Student: The site centres on a phenylalanine, the middle of three in a row on a helix of a DUF1285 domain-containing protein from Leptonema illini. The binder is a nanobody, numbered sequentially rather than by an antibody scheme.

Target: MSLETITDIHVDERGQWWNATERLIHEGILFFFKSNLYRAADGRFFIRSEFGDRTETGWLRAVRGFPIFADRTLVEPERGVVRLVLDNGLILERRGEQLSVGDADLVWTDLLPSELHPALGERSVPVRLRPGAMSSLAAFLEEDGEHWALNLGGEKQTLAEKIPDFTSDPGR

Starting nanobody: EVQLQASGGGLVQAGGSLRLSCAASRSISSMLSAGWYRQAPGKQRELVASIFPNGSTYYPDSVKGRFAISRDNAENTVYLQMNSLKPEDTAVYYCNTVNMGLNEFWGQGTQVTVSS

Computed backbone of the complex, before any changes:
């Protein structure tokens, strides 16, 4: 049995979660929402989980900024990778080419559908590195001409310059 | 509307264990979340444990590995098993539920005191 609802849940430009006009600060609920967050083919975000004998889908009203963050980065230079510890409970393994840079010290990556529940989600969910996660990367970042690169074990891995894609619906 | 009654607090030696219970006046299986918070004197109330409809749980680092939340849907009761207790765990413990509309419901607190 499946129920769908358009919720009043939205994510602002700073990545803060809201229910209508009230900020969501309940750590457990936020963790649950973030660990069950998916993105449909049309770009809209939803939360989906099982409740006993039924499945509930809650469509987010808007996502104007990053809904998920990496809190920590664990650098493994000998393997040529970094591991991102997300605030949804996942740990992602990335090469520098899978990280993107943007304006104002933005570093982010795509959480891929294959890394989410295999039967759900059709598009990636954007994930931003928090300042603490960035601090761990800093010693390995090098400016290489017009680009940024990670130097892991002597291998330079150029970061992408992809722009994040959000659901921009200012109340329509 | 949910009425919650927490019990099971008390005085315990460091390293000991306690089990808290929270009886709900109606079904907890229909709730988005059930959980436990604590508040020590002079500190803000903090989340200790949450349990969700799919059975998954959340714990902050301060209690992870030592505390375990569980529920009995037939009895409409949520439990918090607290092991390896430390003096820092001394607090009033509150149970809480959140419904699908994100409305929170709170029980009265139960005191836990951990002596050295």

How do they meet?

Tutor: Every structure and outcome here is computed, and none is measured. That phenylalanine is target F32, touched by binder L32, F52 and P53. The target's helical surface also offers E27, G28, I29 and F31, with S49, E50 and F51 on a strand nearby.

Student: With that design as the baseline, what about Y to S at position 58 and G to S at 101?

Tutor: The mutant is far less likely to bind, by the model. Binder Y58, in CDR2, lies across target E27, G28 and F31, while G101 in CDR3 only grazes target N19. No reliable pose emerges for the mutant. Serine probably cannot cover the patch the ring did.

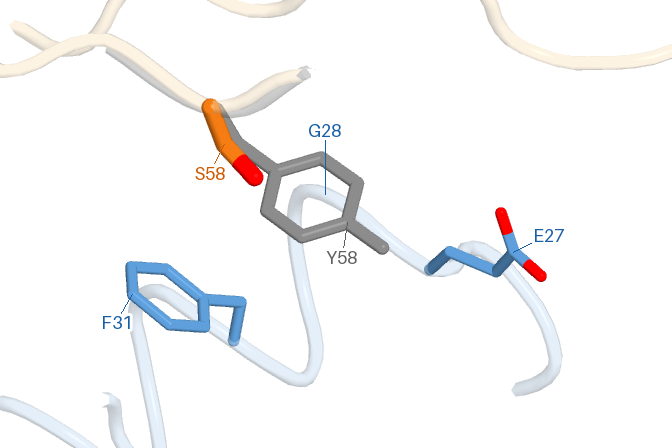
Y to S at 58, overlaid on the earlier pose by target E27, G28 and F31, with the old side chain gray, the new orange and the target blue. Dashes in these pictures mark polar contacts in a single prediction; the text counts only contacts that most of the models share.

Student: And S to R at position 50, Y to G at 58 and N to D at 96?

Tutor: These are expected to reduce affinity sharply, and the model cannot place the binder with confidence. Glycine removes the ring at 58 again. Binder S50 and N96 both brush target H26, so added bulk or charge there may also contribute.

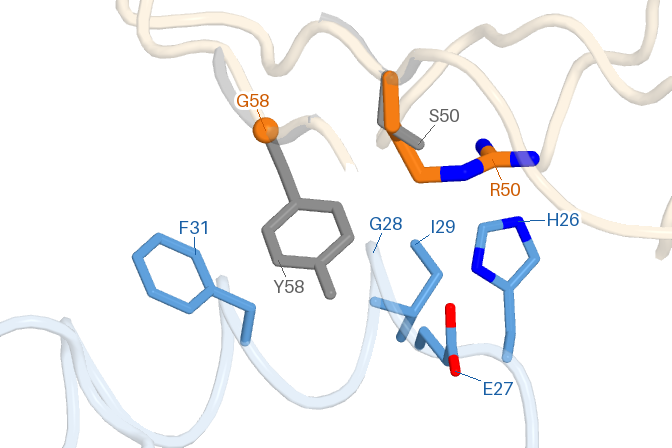
Y to G at 58 and S to R at 50, overlaid on the earlier pose by target H26, E27, G28, I29 and F31.

Student: What of S to G at position 33 with G to L at 101?

Tutor: That is a much poorer predicted binder, with no dependable pose. Binder S33 in CDR1 only skims target H26 and I29, and G101 skims N19. Such light contacts explain little, though both changes could alter loop shape.

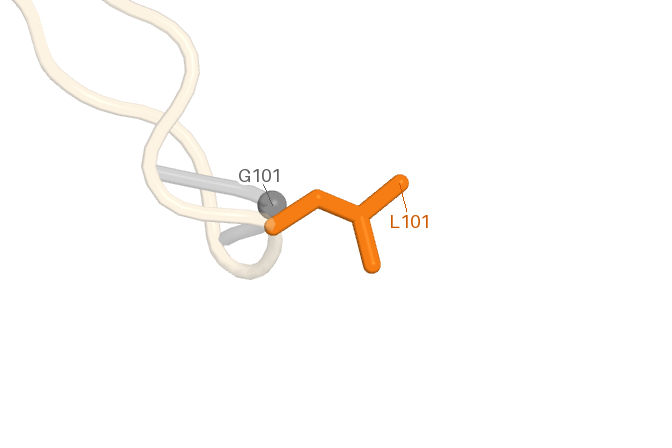
G to L at 101, with no target residue close enough to draw.

Student: How about M to I at position 31 and F to S at 52?

Tutor: Binding becomes far less likely, by the model, and the pose is uncertain. Binder M31 hardly reaches target F51, but F52 covers G28, I29 and F32. Losing that hydrophobic ring is the likelier cause.

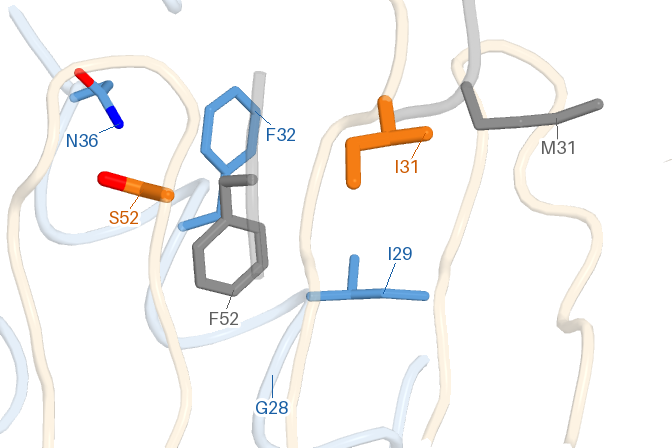
F to S at 52 and M to I at 31, with target G28, I29, F32 and N36.

Student: A to V at position 34, with T to S at 57?

Tutor: This pair is expected to enhance affinity, and becomes the baseline. Binder residue 34 makes no lasting target contact either way, and 57 just brushes target F31 before and after. Those contacts don't explain the gain; valine may pack better within the nanobody.

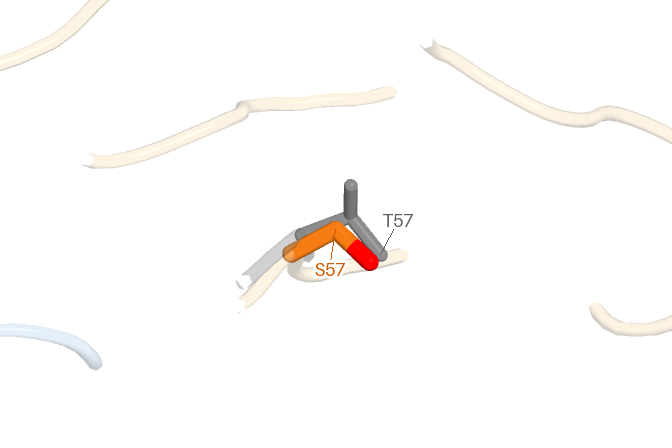
T to S at 57, with no target residue near enough to show.

Student: From there, V to M at position 34, P to A at 53 and S to T at 57?

Tutor: The result is a far poorer predicted binder. Binder P53 touches target F32 and F51, whereas alanine keeps only F51. Residue 57 drifts from target F31, 34 still makes no steady contact, and target I29 trades binder S33 for F52. Proline may both fill a hydrophobic gap and brace CDR2, but it is not changed alone.

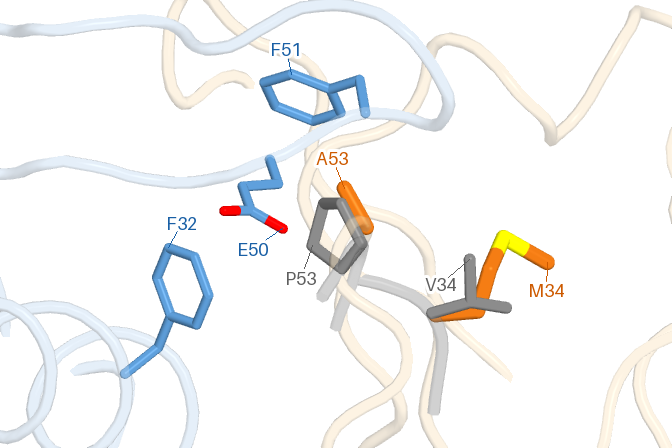
P to A at 53 and V to M at 34, with target F32, E50 and F51.

Student: What about F to L at position 52 and Y to F at 58?

Tutor: Affinity is expected to fall steeply, with no trustworthy pose. In the baseline, binder F52 rests on target G28 and F32, and Y58 hydrogen-bonds to E27 besides covering its patch. Leucine lacks the flat ring and phenylalanine the hydroxyl; either loss could matter.

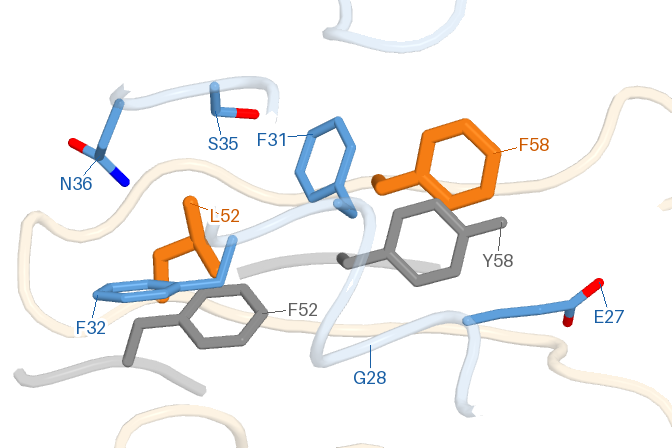
F to L at 52 and Y to F at 58, with target E27, G28, F31, F32, S35 and N36.

Student: And P to S at position 53 with M to W at 100?

Tutor: By the model, this mutant is much less likely to bind. Binder S53 keeps target F51 and hydrogen-bonds to S49, but lets go of F32. In CDR3, M100 lies against target F51, whereas W100 meets F32 and E56, hydrogen-bonding to the latter. Target I29 again swaps binder S33 for F52. The new bonds apparently do not repay the disturbed packing.

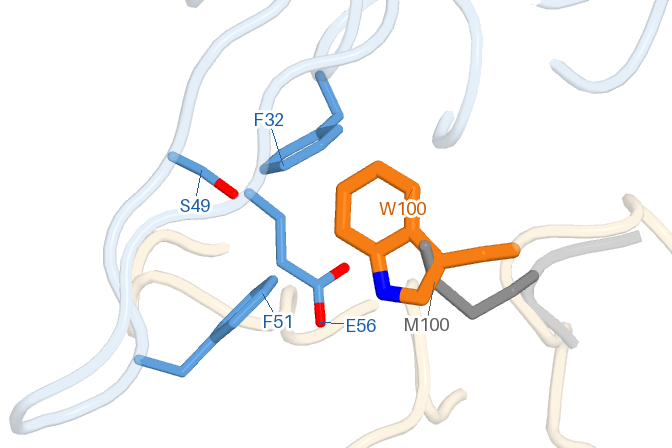
M to W at 100, with target F32, S49, F51 and E56.

Student: P to F at position 53, plus Y to L at 58?

Tutor: A large reduction in affinity is expected, and no pose is convincing. Phenylalanine may be too big for proline's place by target F32 and F51, while leucine gives up the aromatic face over E27, G28 and F31.

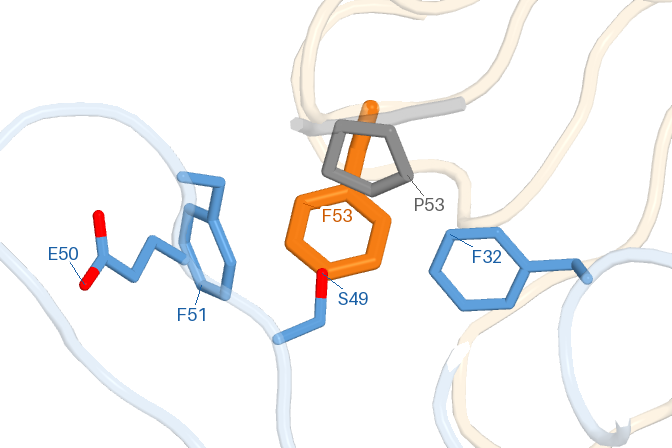
P to F at 53, with target F32, S49, E50 and F51.

Student: Suppose we take L to S at position 32, S to V at 33 and S to Y at 50?

Tutor: That makes a much poorer predicted binder, which the model cannot position reliably. Binder L32 spans target I29, F32, F33 and F51, a greasy cluster that serine suits badly. Binder S33 now sits against target I29 and S50 skirts H26 and G28, so larger residues could crowd them.

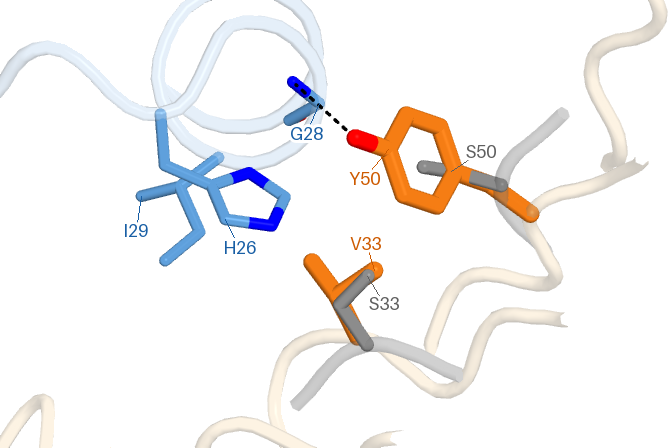
S to Y at 50 and S to V at 33, with target H26, G28 and I29.

Student: What about S to V at position 33 with N to R at 54?

Tutor: It is far less likely to bind, by the model, and has no settled pose. Branched valine may fit badly against target I29. Binder N54 lightly touches target F32, N36, S49 and E50, where a long arginine may be hard to house.

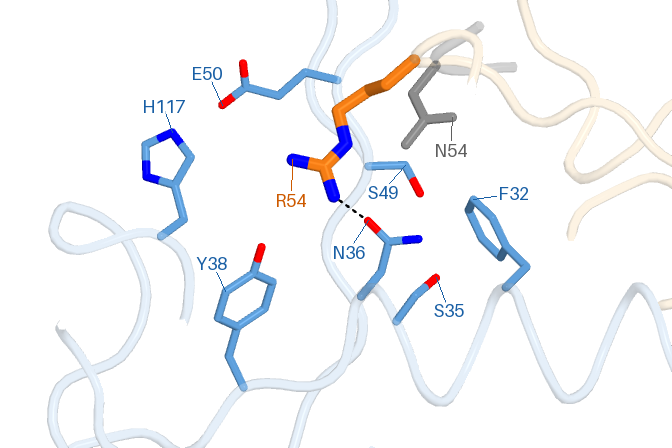
N to R at 54, with target F32, S35, N36, Y38, S49, E50 and H117.

Student: And S to T at position 30, Y to W at 58 and G to S at 101?

Tutor: This is a better predicted binder and the new baseline. Binder W58 retains target E27, G28 and F31 without tyrosine's hydrogen bond. Residue 30 stays out of steady contact, 101 still grazes target N19, and framework Y37 stops packing against target H26. The broader ring plausibly helps, though three changes share the result. Since serine at 101 is tolerated here, its earlier pairing probably suffered from serine at 58.

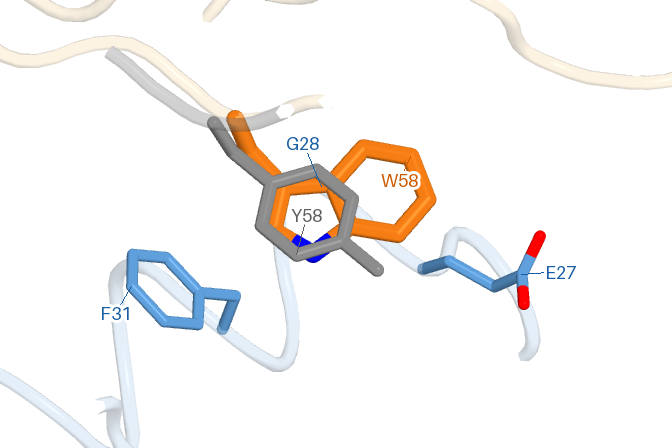
Y to W at 58, with target E27, G28 and F31.

Student: How does S to G at position 33 fare with S to R at 50?

Tutor: It is expected to reduce affinity greatly, leaving the pose unresolved. Glycine removes binder S33's side chain beside target I29, and arginine adds bulk near H26 and G28. Both changes appear in earlier poor mutants, but neither alone.

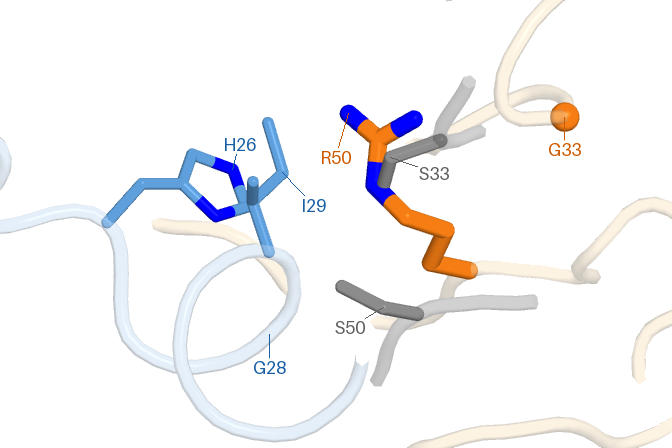
S to R at 50 and S to G at 33, with target H26, G28 and I29.

Student: What about S to Q at position 56 and N to D at 99?

Tutor: The mutant is more likely to bind, by the model, so both changes join the baseline. Binder S56 has no steady target contact, but the longer Q56 hydrogen-bonds to target S35 and N36. Binder N54 also gains contact with target F32 and a hydrogen bond to N36, while L102 leaves target L24. Residue 99 stays clear of the target, so the polar network is the likelier explanation.

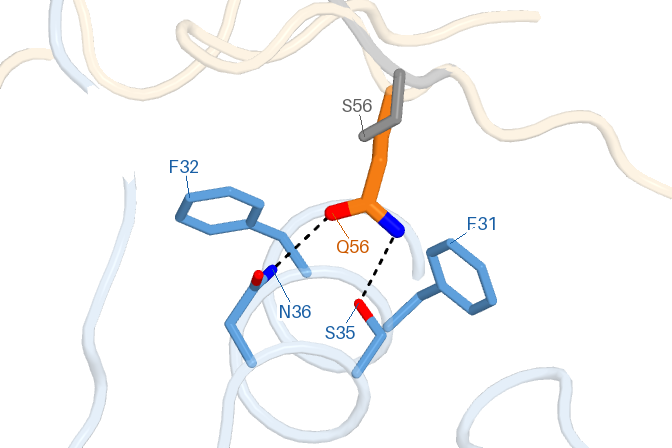
S to Q at 56, with target F31, F32, S35 and N36.

Student: Then N to R at position 54 with S to A at 101?

Tutor: Here we get a far poorer predicted binder. Binder N54 touches target F32 and hydrogen-bonds to N36 and S49; arginine trades all that for packing and a salt bridge with E50. Binder Q56 loses its bond to target N36, although Y37 gains one to H26, and 101 still only brushes N19. An exposed salt bridge seems a poor substitute for the network.

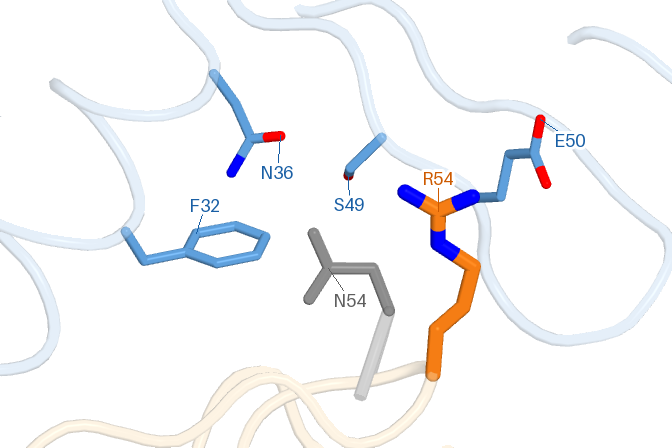
N to R at 54, with target F32, N36, S49 and E50.

Student: And F to M at position 52 with N to L at 54?

Tutor: Expected affinity is much reduced, and no credible pose appears. Flexible methionine replaces the ring over target G28 and F32, and leucine's side chain cannot hydrogen-bond to N36 or S49.

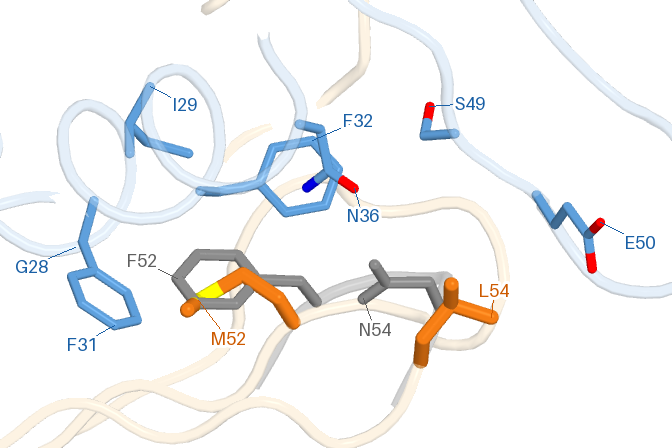
F to M at 52 and N to L at 54, with target G28, I29, F31, F32, N36, S49 and E50.

Student: Which design comes out best overall?

Tutor: The one carrying T30, V34, Q56, S57, W58, D99 and S101. It is a far better predicted binder than the start, with a confidently modelled interface.

Its sequence: EVQLQASGGGLVQAGGSLRLSCAASRSISTMLSVGWYRQAPGKQRELVASIFPNGQSWYPDSVKGRFAISRDNAENTVYLQMNSLKPEDTAVYYCNTVDMSLNEFWGQGTQVTVSS

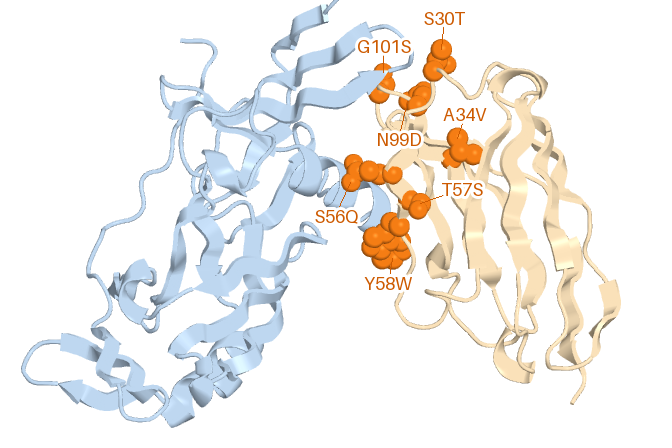
The final complex, target pale blue and binder pale orange, with side chains that differ from the start as orange spheres.

Student: So what does this target want?

Tutor: The predictions favor hydrophobic cover over target I29, F32 and F51, supplied by binder L32, F52 and P53, with V98, M100 and L102 from CDR3. They favor a large aromatic at binder position 58, tryptophan in the best design, over target E27, G28 and F31. At the polar rim they favor neutral amides, binder N54 and Q56, bonding to target S35, N36 and S49, and close to the helix they favor small serines at binder positions 33 and 50.

They argue against losing the rings at binder 52 or 58, replacing the proline at 53, adding bulk at 50, or trading the amide network for a salt bridge. Because every mutant combines changes, these preferences remain inferences.